# Helical minibinder recognition of a nucleotidyltransferase domain

The target was a polymerase beta nucleotidyltransferase domain-containing protein from Gammaproteobacteria, and the sequence may represent just one domain of it. The binder was a 93-residue helical miniprotein.

Target: MVFDQMIENIVSLAAKNDDIDALWLYGSRAQDREVASSDYDLAVAFKNFNLSPMNKLLRPNELAIDWADDLAVNTELISIVDINTVPIYLAFNIVEYGKVIYSSDTGREFKEQDRIYSRYEFDVKESENNE

Starting binder: SEFLEEMLEIAEALLEVAKSGDDKKMRVARNMLERLLERYPPNSPAHQRLLFQLGFLLAMAKRAIRGDPEERKKLKKAVEKFMEEVEKEMEKQ

Predicted structure:
């Protein structure tokens, strides 16, 4: 297998999309635990927040389908989530153990990291206090 | 819960998309989901996870409407698995 050519192709697709401020790789491939058949687990910080809740929900999955088509791979190989809408424990794992593989250089990835750490710390404290 | 029951109704509409590729059934499913989101902002980890999975199913259904029999078969399998997860969550209540 060519050294991570798929990641290079994904980064190229992200750089062409004006609605993407940052892209994380997470899951097994970010933690060097992947096998050849492992999915590419991706998270996106989208630029446009002026969408209906329905369109925000659908946007990452529609992008995954579009990218799988562009890459000529099975749609199950590409998984994309929105960093702003995933459950907080997944968001924390993405920013803590994932890797930023694309940035539009707006600083958005650092803003999301700060938001997620603060929210995660609050949620952990609330869970401990209530239990 | 009413939330979980409505998710099953949406899933049943998506099964009809898998069978027929019918755009009308897709619009029914989308309308149901919009109403669900307006009434039930996700407030538990289980509900958030199921809603996330349902969004993926709707994106798959959009592909299935293109008429590719393989995409409809993939959608059917995914919806059936999702319904099992919802039913498991309902049994916890």
């Amino acid at each position: 297998m060519v050294f991570d050519q798929m990641i290079e192709n994904i980064v190229s697709l992200a750089a062409k999309n004006d609605d993407i401020d940052a892209l994380w790789l997470y899951g097994s491939r970010a933690q060097d635990r992947e096998v050849a058949s492992s999915d590419y687990d991706l998270a996106v910080a989208f630029k446009n927040f002026n969408l209906s809740p329905m369109n925000k929900l659908l946007r990452p999955n529609e992008l995954a389908i579009d990218w799988a088509d562009d890459l000529a791979v099975n749609t199950e190989l590409i998984s994309i989530v929105d960093i702003n809408t995933v459950p907080i424990y997944l968001a924390f794992n993405i920013v803590e153990y994932g890797k930023v593989i694309y940035s539009s250089d707006t600083g958005r990835e650092f803003k999301e990291q700060d938001r997620i750490y603060s929210r995660y710390e609050f949620d952990v404290k609330e869970s401990e206090n209530n239990e | 819960s009413e939330f979980l029951e409505e998710m099953l109704e949406i899933a049943e509409a998506l099964l009809e998309v898998a069978k027929s590729g019918d755009d009308k059934k897709m619009r029914v499913a989308r309308n149901m989901l919009e109403r669900l989101l307006e009434r039930y902002p996700p407030n538990s980890p289980a509900h958030q996870r199921l809603l996330f999975q349902l969004g993926f199913l709707l994106a798959m259904a959009k592909r299935a409407i293109r008429g590719d029999p393989e995409e409809r078969k993939k959608l059917k399998k995914a919806v059936e698995k999702f319904m099992e997860e919802v039913e498991k969550e309902m049994e916890k209540q």

The site centered on a helical stretch of the target, where the nonpolar M54, L57, L58 and I65 lay alongside the polar N61 and the acidic E62 and D69. From the binder's second helix, L33 and E34 rested against target M54, with L33 also reaching L57. From its third helix, L51 met target L57, F52 met the strand residue V81, L58 met the target's own L58, and F56 and A59 flanked N61. Binder K62 formed a salt bridge with target E62, and binder R63 and R66 paired with D69. R63 also lay against target I65 and T75.

All structures and binding effects described here came from computational prediction, not from experiments. Each mutant was built on the running best and compared with it.

## 1. R30->Y

Binder R30, in the second helix, only grazed target M54 and L58. With tyrosine in its place, predicted affinity was essentially unchanged. The ring settled against target L58, a reasonable partner for an aromatic group, but the contact brought no evident advantage. The starting design remained the running best.

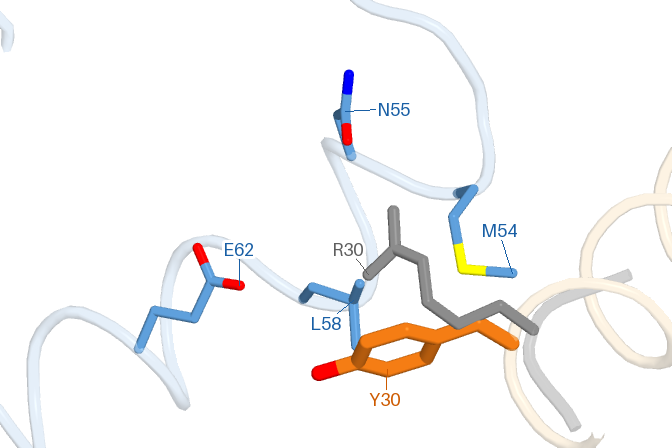
R30->Y beside target M54, N55, L58 and E62, with the old side chain in gray, the new one in orange and the target's residues in blue. Dashes in these pictures mark polar contacts in a single prediction; the text follows the consensus of the predictions, so the two can differ.

## 2. G55->A

In the binder's third helix, G55 made marginal contact with target L57, L58 and N61. The calculation had no real preference between glycine and alanine here. The added methyl group rested on target L57, while binder R66 lost its salt bridge to D69. Alanine generally suits a helix better than glycine, but any benefit was too small to show or was offset, and the mutation was not kept.

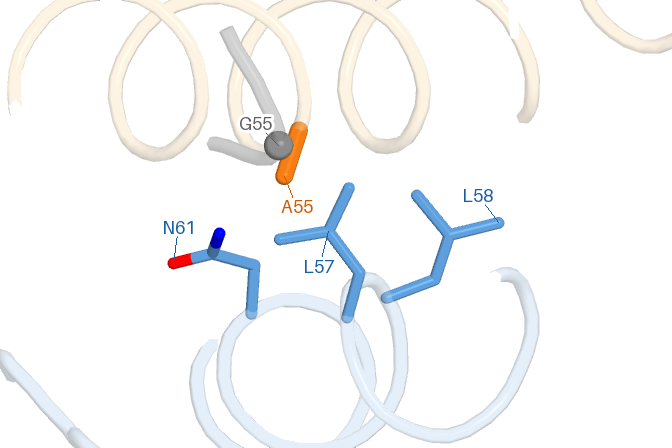
G55->A with target L57, L58 and N61.

## 3. Q48->D

Binder Q48, early in the third helix, had no consistent contact with the target. Predicted affinity fell on its replacement by aspartate, and the mutant could not be placed on the target with confidence. No lost contact explained this. An added charge near the target's P87 loop, or aspartate's poor helix propensity, may have contributed. The running best stood.

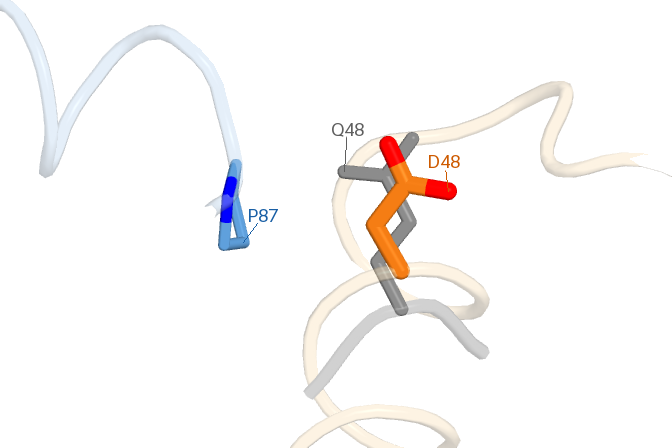
Q48->D near target P87.

## 4. L37->N

Binder L37, in the second helix, brushed target P53 and M54. The asparagine mutant was disfavored by the calculation and set aside. It yielded no reliable binding geometry, so the cause was unclear. In this background, the smaller, polar side chain apparently did not make up for the leucine.

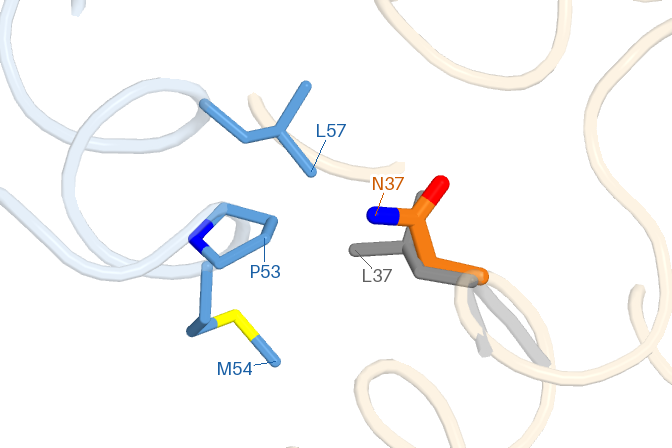
L37->N, superimposed on the earlier design's pose, with target P53, M54 and L57.

## 5. A59->L

The methyl group of binder A59, in the third helix, touched target N61. With leucine there, predicted affinity rose, and the mutant became the running best.

L59 extended across target L58, N61, E62 and I65. It probably filled space that alanine had left open, meeting the two aliphatic residues and the carbon portions of the polar ones. Farther away, binder P45 and Q48 came to rest on target P87, and F52 on P60. The improvement came despite the loss of the salt bridge between binder R66 and target D69, which suggested that this pair was dispensable.

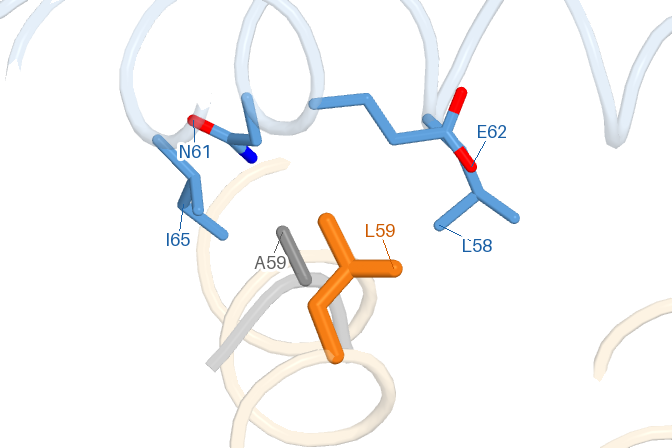
A59->L among target L58, N61, E62 and I65.

## 6. Q48->E

In the new running best, binder Q48 leaned on target P87. Exchanging its amide for the carboxylate of glutamate made predicted affinity fall sharply, and no dependable complex emerged.

Glutamate is nearly the same shape as glutamine and is comfortable in helices. Taken with the aspartate result, this pointed to negative charge as the likely problem, since a carboxylate is costly to shield from water against a nonpolar loop. Q48 was retained.

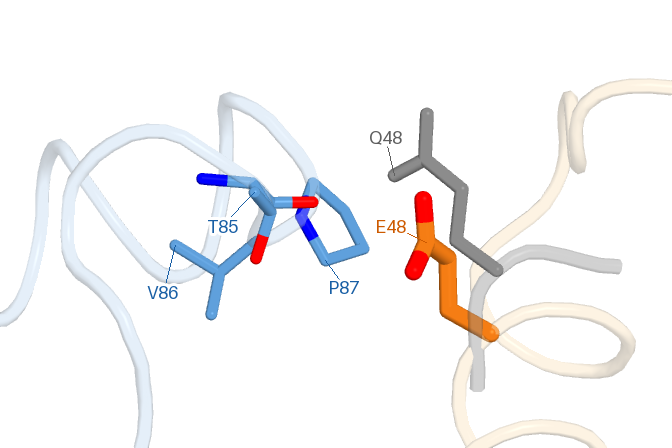
Q48->E beside target T85, V86 and P87.

## 7. F52->M

The ring of binder F52, in the third helix, lay against target P60, N61 and V81. Methionine was disfavored by the calculation and was not adopted. It contacted target V86 instead of the ring's partners. Although also hydrophobic, a narrow, flexible chain probably could not span the target's helix and strand as the broad phenyl group had.

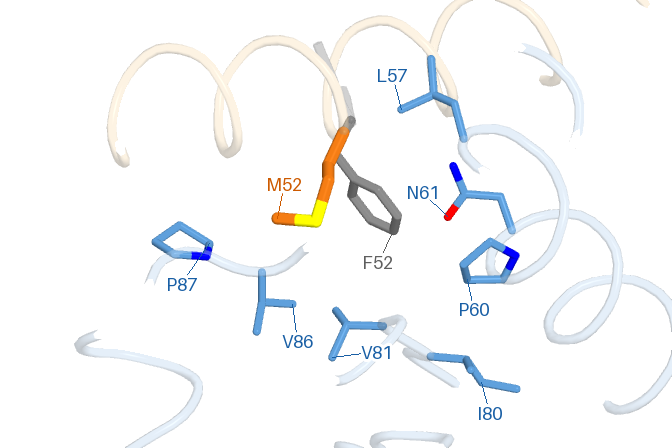
F52->M with target L57, P60, N61, I80, V81, V86 and P87.

## 8. R30->E/L33->F/R63->Y

Binder R30 and L33 both bore on target M54 at this stage, while R63, in the third helix, lightly touched I65 and T75. The triple mutant showed a large fall in predicted affinity, had no well-defined binding mode and was discarded.

Phenylalanine may have crowded M54, and the other two mutations each removed a positive charge facing a site with several acidic residues. None was tested alone, so the loss could not be assigned to any one of them.

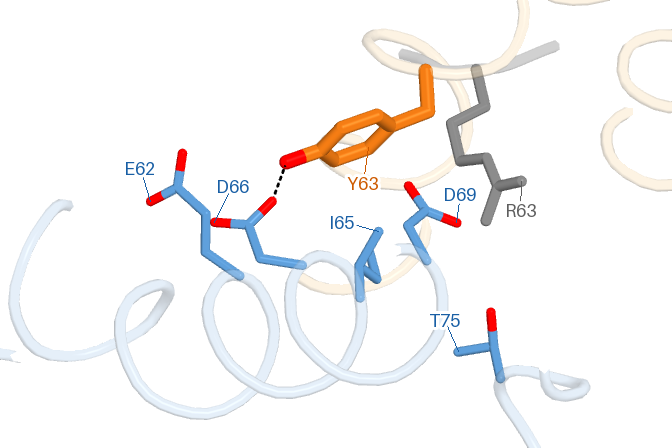
The R63->Y mutation with target E62, I65, D66, D69 and T75.

## 9. L33->Y

Binder L33, whose branched side chain sat against target M54, was changed on its own to tyrosine. The calculation strongly disfavored the mutant and found no convincing way to dock it. A rigid ring with a polar hydroxyl may have been too large for the space that leucine occupied. The running best was unchanged.

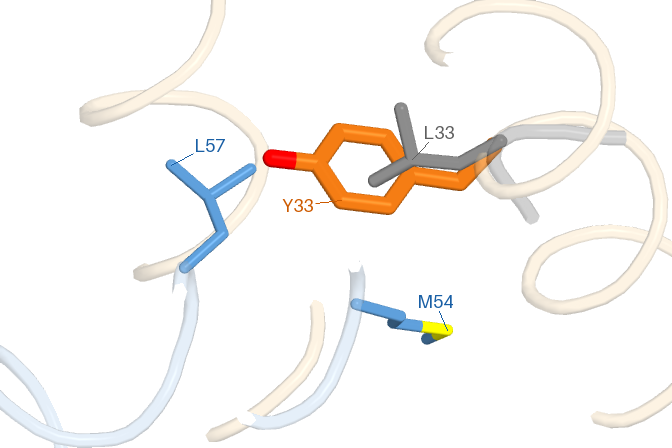
L33->Y with target M54 and L57.

## 10. L33->R

The same leucine, in contact with target M54, was next replaced by arginine. Predicted affinity dropped steeply, again without a trustworthy pose. Arginine is flexible, but it is long and would bring a charge to a nonpolar patch. Every substitution tried here was bulkier than leucine, so the position seemed to need a compact hydrophobic residue, and L33 stayed.

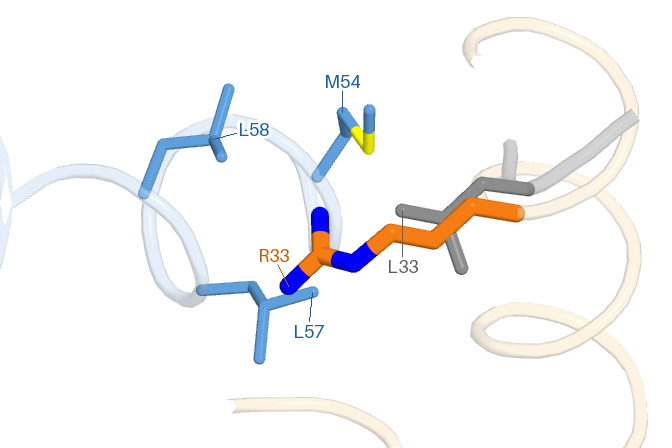
L33->R, overlaid on the earlier design's pose, with target M54, L57 and L58.

## 11. L37->N

Asparagine was introduced at binder position 37 in the design carrying L59, where L37 rested on target M54. Predicted affinity rose markedly, and this mutant became the running best.

N37 formed a hydrogen bond to the backbone of target P53 and lay against L57, which binder L33 now reached as well. A proline backbone offers a carbonyl oxygen that an amide can bond to and leucine cannot. The same mutation had been disfavored in mutant 4, and the two backgrounds differed only at position 59. Hydrogen bonds demand precise geometry, so L59 may have seated the binder in a way that let this one form.

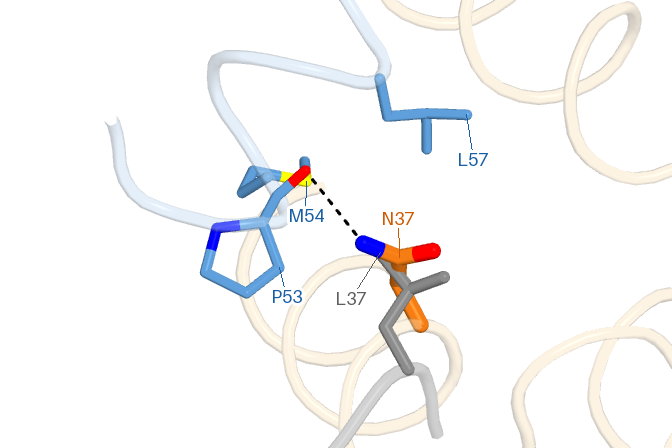
L37->N with target P53, M54 and L57.

## 12. R30->I/E34->L/G55->F

Binder R30 skimmed target M54, N55 and L58, E34 lay on M54, and G55 made faint contact with L58 and N61. Making all three hydrophobic was heavily disfavored by the calculation, which left the binder's position uncertain.

A phenyl ring could easily have clashed where glycine sat close to the target helix, but the effects of the three mutations could not be separated. None was carried forward.

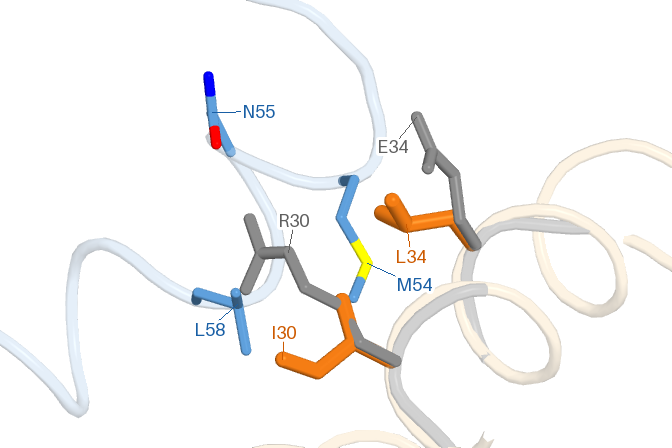
R30->I and E34->L, superimposed on the earlier design's pose, with target M54, N55 and L58.

## 13. E34->Y

Binder E34, in the second helix, lay along target M54. Tyrosine caused a large fall in predicted affinity and was not kept.

The ring rested on target P53 instead, and the binder shifted. Binder Q48 gained contacts with V81 and V86, and F52 moved from V81 to S79. P45 left target P87, and N37 lost its hydrogen bond to P53. The bulky ring had probably made room for itself at the expense of a better overall fit.

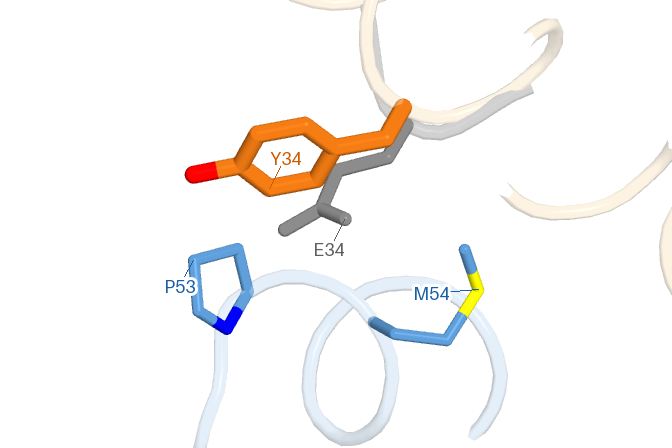
E34->Y with target P53 and M54, showing the old binder laid onto the new pose.

## 14. E38->A

Binder E38, a turn farther along the second helix, only just reached target P53. Predicted affinity fell substantially when it was shortened to alanine, which made no lasting contact with the target. So light a contact did not explain so large a loss, though glutamate may have helped to support the neighborhood of N37. E38 was retained.

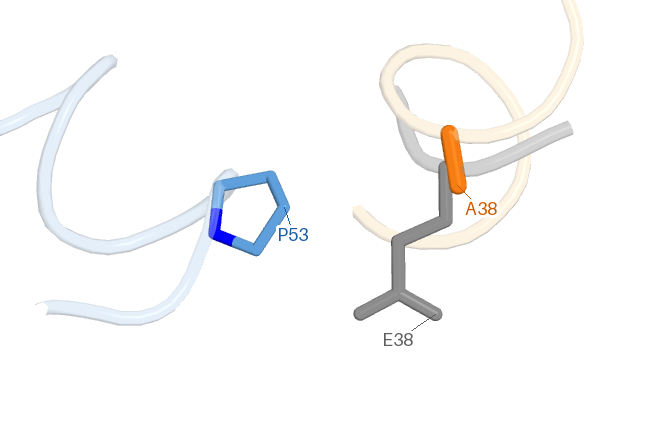
E38->A near target P53.

## 15. L59->K

Binder L59 spanned target L58, N61, E62 and I65. Lysine at this position was strongly disfavored by the calculation, and no reliable pose was obtained. Although it might in principle have paired with E62, it would also have put a charge between the nonpolar L58 and I65. With the earlier alanine comparison, this suggested a need for both bulk and hydrophobicity. Leucine remained.

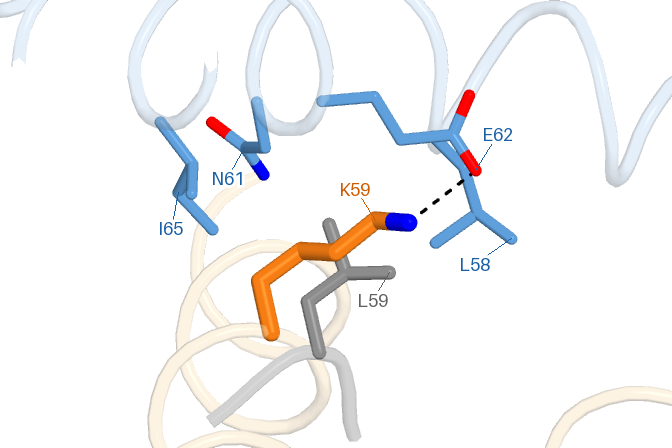
L59->K among target L58, N61, E62 and I65.

## 16. R30->Y/G55->A/A78->L

Binder R30 was loosely in touch with target M54, N55 and L58, and G55 with L58 and N61. A78, in the fourth helix, had no stable target contact. Predicted affinity rose with the three mutations together, and all were carried forward.

Y30 lay on target M54, A55 met L57, and L78 grazed E76. The first two mutations had each been neutral in the starting design, and the third was never tested alone. The gain could therefore have come from their combination, the altered background or L78, and no single mutation could be credited.

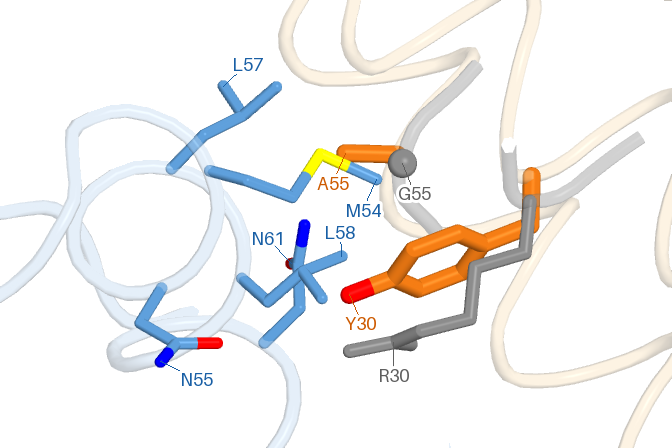
R30->Y and G55->A with target M54, N55, L57, L58 and N61.

## The final design

Mutant 16 was the best design overall, differing from the start by R30->Y/L37->N/G55->A/A59->L/A78->L. Its interface was modelled with confidence, and its predicted affinity was far higher than that of the starting binder.

Final binder: SEFLEEMLEIAEALLEVAKSGDDKKMRVAYNMLERLNERYPPNSPAHQRLLFQLAFLLLMAKRAIRGDPEERKKLKKLVEKFMEEVEKEMEKQ

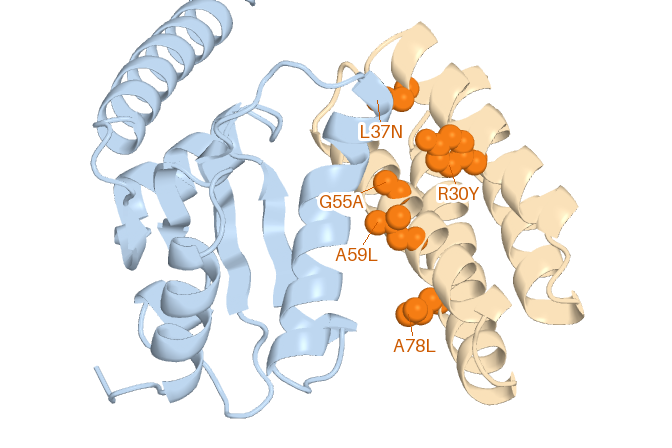
The whole final complex, with the target in pale blue, the binder in pale orange and the side chains that differ from the start as orange spheres.

## What the target asked of a binder

The predictions favored close, mostly nonpolar packing along the target helix. Binder position 59 called for a leucine-sized hydrophobic side chain across target L58, N61, E62 and I65, and position 33 for a compact one against M54 and L57. At position 52, an aromatic ring bridging target P60, N61 and V81 was preferred to methionine. Binder Y30 on M54, L51 and A55 on L57, and F56 on N61 and I65 completed this surface, although their individual contributions were not established.

Polar groups were favored in particular places. Asparagine at binder position 37 bonded to the target P53 backbone, but helped only with L59 present. The neighboring E34 and E38 were best left as glutamates among the options tried, and neutral Q48 suited the target's P87 loop. At the other end, the final model had a salt bridge from binder R63 to target D69.

The calculations argued against acidic residues at binder position 48, larger or charged residues at 33, lysine at 59, tyrosine at 34 and trimming E38 to alanine. They favored side chains that fitted the existing pose over added bulk alone.